Interviewer: The target is a DUF4178 domain-containing protein from Flavobacteriaceae.

Target sequence: MFGKKEIFKLDKLKEGFTFKLKKAIWRISEIAEYDWNGDGRSIEYILKSEKSEEAFLEVEVLKGDYEIYFSKAISLDDYILRDAINTEEVIVFNDQFFLEEHYKGAYKNLTNRGSWENLKSYMFYNKSDDVLTIEDWGDGKYEVFYGEEIKTKSIKKITPN

Starting minibinder: MTLEEALEKALPGVNKKFRVRSVKARKLDADTIMVTVKLDDPESDSDTRTRLVVIYNLKDGSARLRSAPDFDDVADLIAKVIEIVREYA

Structure prediction before any mutation:
Amino acid sequence: MFGKKEIFKLDKLKEGFTFKLKKAIWRISEIAEYDWNGDGRSIEYILKSEKSEEAFLEVEVLKGDYEIYFSKAISLDDYILRDAINTEEVIVFNDQFFLEEHYKGAYKNLTNRGSWENLKSYMFYNKSDDVLTIEDWGDGKYEVFYGEEIKTKSIKKITPN
Amino acid sequence: MTLEEALEKALPGVNKKFRVRSVKARKLDADTIMVTVKLDDPESDSDTRTRLVVIYNLKDGSARLRSAPDFDDVADLIAKVIEIVREYA
């Protein structure tokens, strides 16, 4: 039986799917959703490589396009994060970052059927278009990600489980 | 019409190399506006998308680049951004 060439919408991938990005093969281990209070929604794929490295692909559907962020979690001291949010700038990896975007919304891990949890997201950029994202979950809890916005075509060889 | 809306209307089609994907304008303080133009080069093999970021000073009318591709490639976009922001000042 001849099958059609499969066309995958980047915001509709499933657990266990793999794809090639940044010269590595990434498997989707968990799926989550951000809801930005009417300003949009994005899907987050929690990724594992063959070397058990963890990464994150966030996909937002825009009119006629996608915004796609590829990042990895990093660790910074809380006082650095609080100062960065208050002053809207931060030095990380010997480079200057400036706050350009921030959002208020909620997050839900769909794979583990989690609850919606509120957060604020602060996106800082350097001169090389790297993105430092600080997520403020309240009560002094932060998550920090370092990455970049990528093109749709950079995600290759999407393969169902 | 907001400054962002004016920029979103004016910038597409100005530059032959880069497609304008989105525009944001944010007031940094009483005297300063930051305009961020997200760009796409459909002919580039790079995985990474890029940005044009212009800082405009409302007091003296000066502008500086915080981030940009090669100037020769985006000079027309920079000029249009400055033109629109000045009209809103």

Designer: All structures here, and all verdicts on how a mutation affects binding, are computed rather than measured.

Interviewer: The first design changes the binder's Asp47 to Glu and Arg66 to Tyr. What do these loop residues touch?

Designer: Asp47 pairs with target Lys22 and hydrogen-bonds to Ser154 and the Lys151 backbone, while Arg66 rests on target Phe98. The design is predicted to bind more weakly. Tyr66 adds backbone hydrogen bonds to target Gln96 and Lys127, but the longer Glu47 loses the bond to Ser154. Either mutation could be responsible.

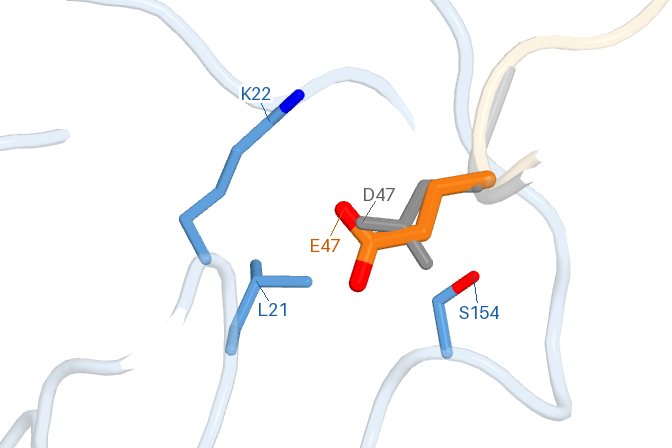
Binder Asp47 to Glu near target Leu21, Lys22 and Ser154, with the old side chain gray, the new one orange and the target's residues blue. The close-ups each come from a single predicted structure, whose polar contacts are dashed; some don't hold up in repeat predictions, and the text doesn't count them.

Interviewer: With the starting design as the template, what about Arg51 to Ile?

Designer: Arg51, on the binder's third strand, forms salt bridges with target Glu100 and Asp129, lies against Tyr125 and hydrogen-bonds to the Asn126 backbone. Predicted affinity is far lower, and the binder has no reliable placement. Isoleucine presumably lacks the reach and charge this acidic patch needs.

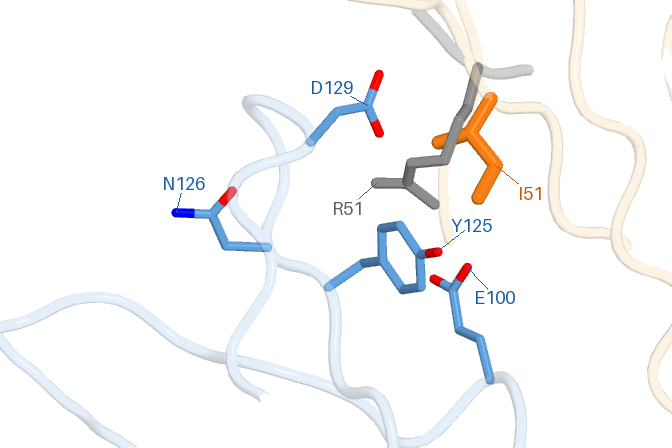
Binder Arg51 to Ile beside target Glu100, Tyr125, Asn126 and Asp129.

Interviewer: And Arg21 to Ala with Asp45 to His?

Designer: Arg21, on the binder's first strand, pairs with target Glu149, while loop residue Asp45 has no consistent partner. The calculation strongly disfavors the pair and leaves the complex uncertain. Losing the salt bridge is a plausible cause, though neither mutation is tested alone.

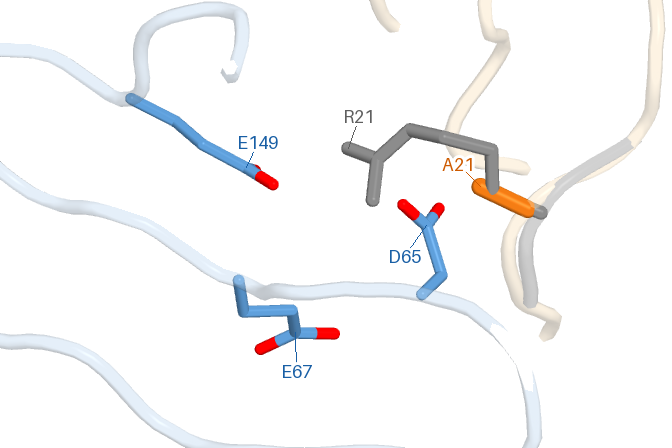
Binder Arg21 to Ala, overlaid on the template's pose, near target Asp65, Glu67 and Glu149.

Interviewer: What happens with Arg51 to Gln?

Designer: This replaces the link to target Glu100 and Asp129 with a neutral amide. It is predicted to weaken binding greatly, and no trustworthy arrangement emerges. Polarity alone seems insufficient here.

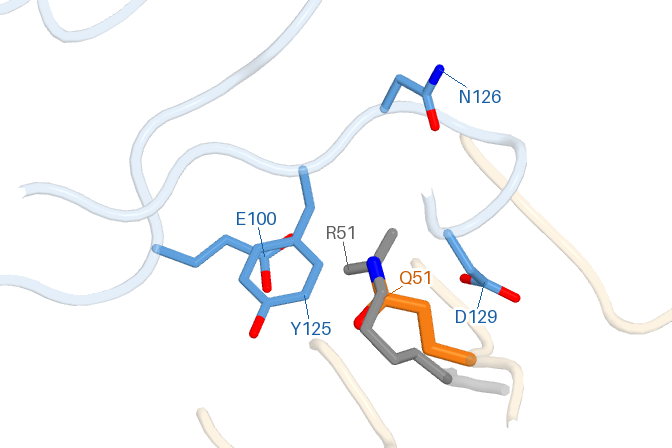
Binder Arg51 to Gln beside target Glu100, Tyr125, Asn126 and Asp129.

Interviewer: Further along that strand, Val53 to Asn?

Designer: Val53 only grazes target Glu100. Predicted affinity is essentially unchanged, so the template stays. Asn53 sits against Glu100 and hydrogen-bonds to its backbone, but binder Asp40 comes near the like-charged target Asp65, which may offset the gain.

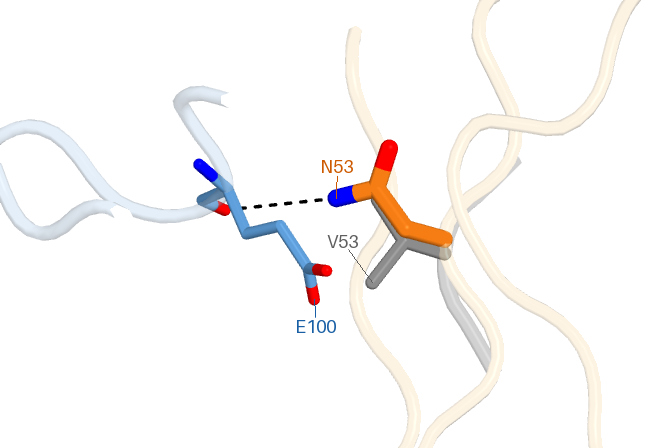
Binder Val53 to Asn by target Glu100, with the old binder overlaid on the new pose.

Interviewer: How about Ser44 to Glu with Arg51 to Tyr?

Designer: Ser44, in a binder loop, makes backbone hydrogen bonds with target Lys151 and Lys153, and Arg51 holds the acidic patch. This design is predicted to bind far more weakly, with its position unresolved. Tyrosine cannot form arginine's salt bridges, which could be explanation enough, leaving the effect of Glu44 unknown.

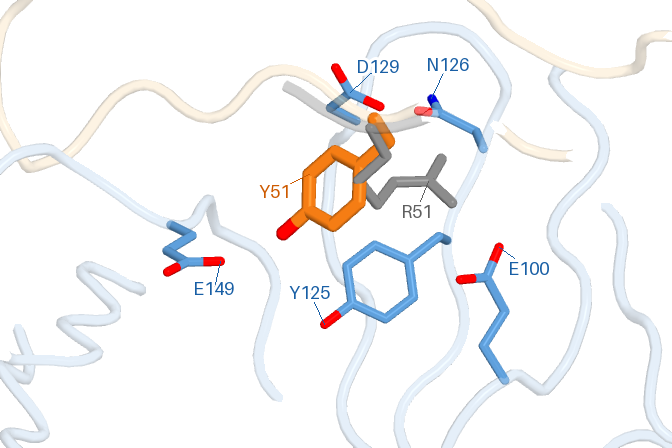
Binder Arg51 to Tyr, overlaid on the template's pose, near target Glu100, Tyr125, Asn126, Asp129 and Glu149.

Interviewer: And Arg51 to Thr with Arg66 to Trp?

Designer: These arginines contact the target's acidic patch and Phe98, respectively. Predicted affinity is much lower, and no dependable complex forms in the model. Short, neutral Thr51 fits the earlier pattern, so little can be inferred about Trp66.

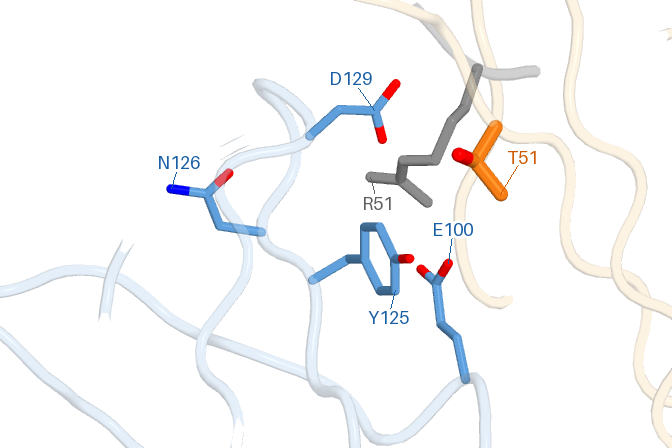
Binder Arg51 to Thr beside target Glu100, Tyr125, Asn126 and Asp129.

Interviewer: What about Asp41 to Tyr with Arg66 to Gln?

Designer: Binder loop residue Asp41 has a backbone hydrogen bond with target Lys151, and Arg66 leans on target Phe98. The calculation disfavors this design. Both contacts survive, so they don't explain the decline.

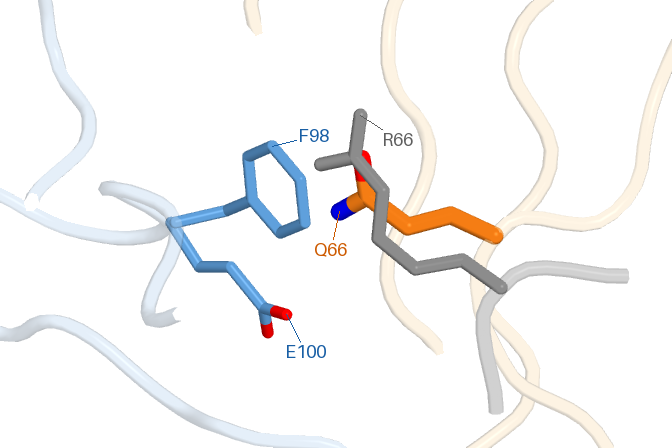
Binder Arg66 to Gln near target Phe98 and Glu100.

Interviewer: On the binder's second strand, Lys38 to Glu?

Designer: Lys38 forms salt bridges with target Glu67 and Glu101 and hydrogen-bonds to Tyr69. Reversing its charge is predicted to weaken binding sharply, leaving no convincing fit. A carboxylate between those glutamates probably turns attraction into repulsion.

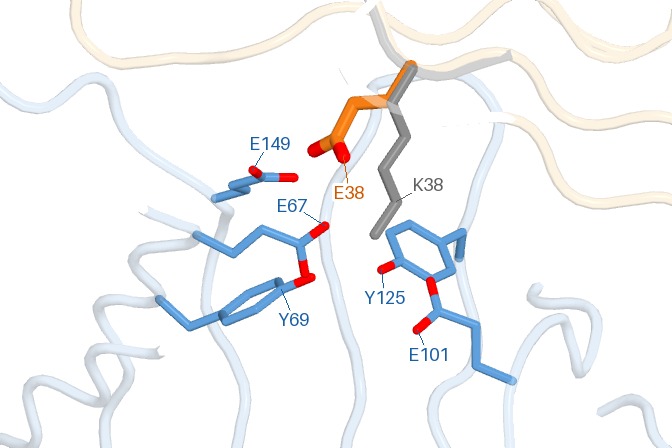
Binder Lys38 to Glu, overlaid on the template's pose, among target Glu67, Tyr69, Glu101, Tyr125 and Glu149.

Interviewer: On the same strand, Thr36 to Val?

Designer: Thr36 just brushes target Glu100. The design is predicted to bind more tightly and becomes the template. Val36 settles against Glu100. Swapping a hydroxyl for a methyl keeps the strand-friendly branched shape and likely suits the carbon portion of the glutamate better.

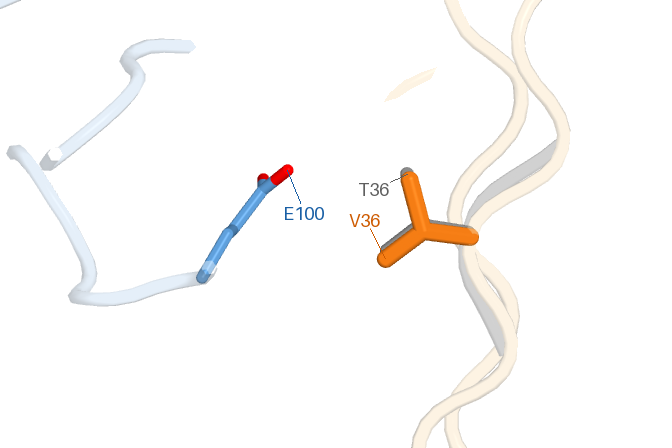
Binder Thr36 to Val beside target Glu100.

Interviewer: With Val36 in place, what about Arg26 to Ala and Arg49 to Tyr?

Designer: Arg26, on the binder's first strand, pairs with target Glu88 and hydrogen-bonds to the Leu99 backbone. Arg49, in a loop, bridges target Asp65 and Glu149, bonds to the Tyr66 and Glu149 backbones and lies along Glu149 to Lys151. Predicted affinity is far lower. The binder shifts to a different pose, where Ala26 and Tyr49 merely skim target Phe98 and His102, respectively. Together, the arginines probably fix its orientation.

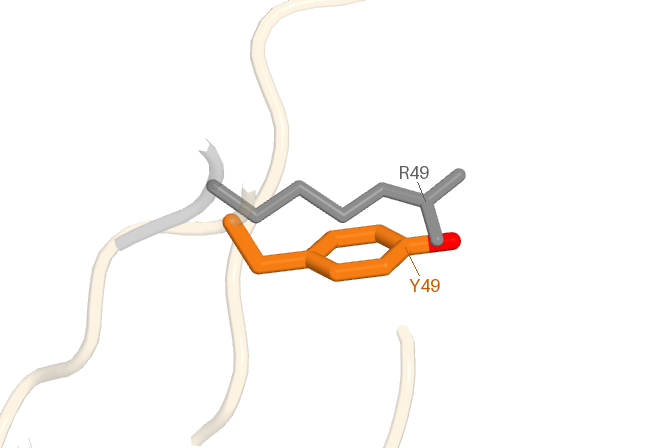
Binder Arg49 to Tyr, with the old binder overlaid on the new pose and no target residue close enough to draw.

Interviewer: How does Arg51 to Lys fare?

Designer: In this template, Arg51 still pairs with target Glu100 and Asp129 and touches Tyr125. Lysine is strongly disfavored by the calculation. It keeps those contacts, yet binder Ser44 and Asp47 lose their backbone bonds with target Lys151, and Asp47 loses target Lys22. Charge alone seems insufficient, and arginine's longer, flat-ended side chain may help keep the neighboring loop seated.

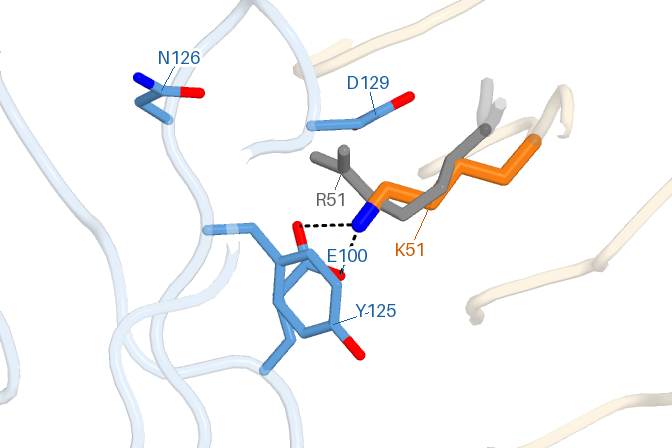
Binder Arg51 to Lys beside target Glu100, Tyr125, Asn126 and Asp129.

Interviewer: And Arg49 to Val together with Arg51 to Lys?

Designer: Between them, these arginines engage target Asp65, Glu149, Glu100 and Asp129. The design is predicted to bind much more weakly, and its placement is doubtful. Valine cannot form salt bridges, but Lys51 is costly by itself, so the share due to Val49 is unclear.

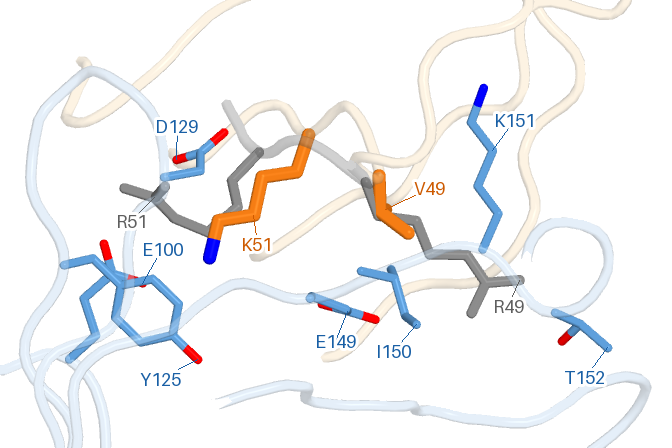
Binder Arg49 to Val and Arg51 to Lys near target Glu100, Tyr125, Asp129 and Glu149 to Thr152.

Interviewer: What about Lys38 to Met with Arg51 to Lys?

Designer: Lys38 holds target Glu67 and Glu101, next to Arg51's acidic patch. Predicted affinity is far lower, and the model settles on no credible arrangement. Methionine offers length without charge, which probably suits those glutamates poorly, though Lys51 again clouds the comparison.

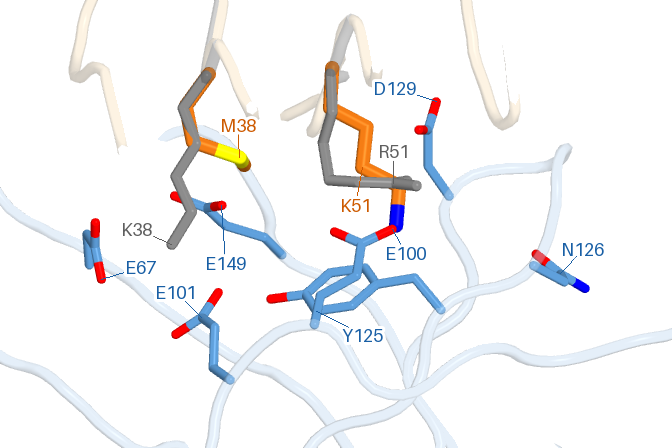
Binder Lys38 to Met and Arg51 to Lys, overlaid on the template's pose, near target Glu67, Glu100, Glu101, Tyr125, Asp129 and Glu149.

Interviewer: And Lys24 to Leu with Ala68 to Lys?

Designer: Lys24, on the binder's first strand, pairs with target Glu101 and hydrogen-bonds to Tyr103, while loop residue Ala68 makes no lasting contact. The pair is predicted to strengthen binding greatly, and this becomes the template. Leu24 lies against Glu101, and Lys68 makes a backbone-to-backbone hydrogen bond with target Lys127. Glu101 still has binder Lys38 as a partner, which may make Lys24's charge dispensable. Neither mutation can be credited separately.

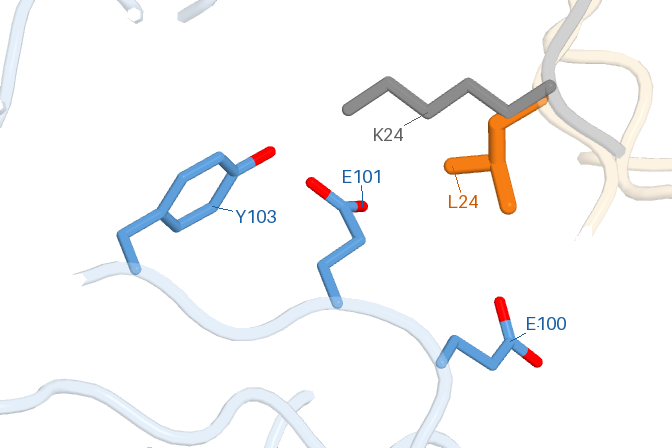
Binder Lys24 to Leu near target Glu100, Glu101 and Tyr103.

Interviewer: From that template, Thr48 to Ser with Arg66 to Glu?

Designer: Binder loop residue Thr48 hydrogen-bonds to target Glu148 and presses against it, while Arg66 covers target Phe98. The calculation strongly disfavors the combination. Ser48 keeps the hydrogen bond but loses the packing, and Glu66 hardly reaches Phe98. Looser packing, extra negative charge near an acidic surface, or both may be responsible.

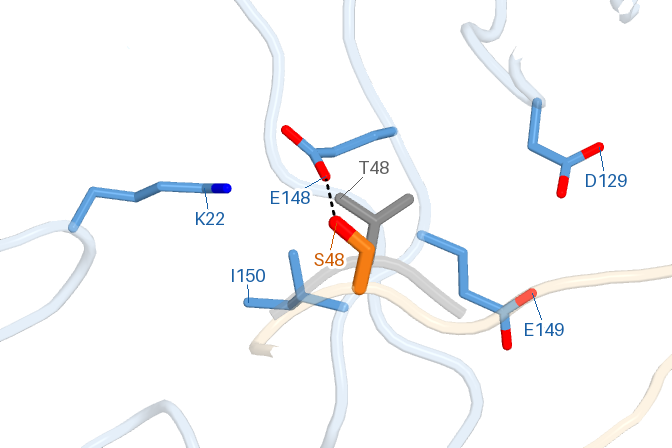
Binder Thr48 to Ser near target Lys22, Asp129, Glu148, Glu149 and Ile150.

Interviewer: Which design is best overall?

Designer: The one carrying Thr36 to Val, Lys24 to Leu and Ala68 to Lys. It is predicted to bind far more tightly than the start, with a confidently modelled interface.

Final sequence: MTLEEALEKALPGVNKKFRVRSVLARKLDADTIMVVVKLDDPESDSDTRTRLVVIYNLKDGSARLRSKPDFDDVADLIAKVIEIVREYA

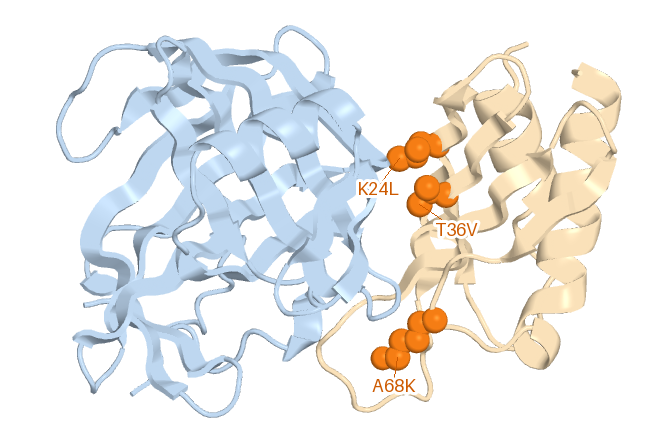
The final complex, with the target pale blue, the binder pale orange and the mutated side chains as orange spheres.

Interviewer: So what does this target want from a binder?

Designer: The predictions favor well-placed positive side chains against its acidic surface. The clearest cases are binder Arg51, facing target Glu100 and Asp129, and binder Lys38, facing target Glu67 and Glu101. They also favor keeping Arg21, Arg26, Arg49, Arg66 and the loop with Asp47 and Thr48 that runs along target Glu148 to Ser154, though that evidence comes from combined mutations.

Beside those charges, the calculation favors nonpolar packing from binder Val36 on target Glu100, and Leu24 on target Glu101 when accompanied by Lys68. It argues against replacing Arg51, even with lysine, against an acid at binder position 38, and against assuming that an extra hydrogen bond means higher predicted affinity.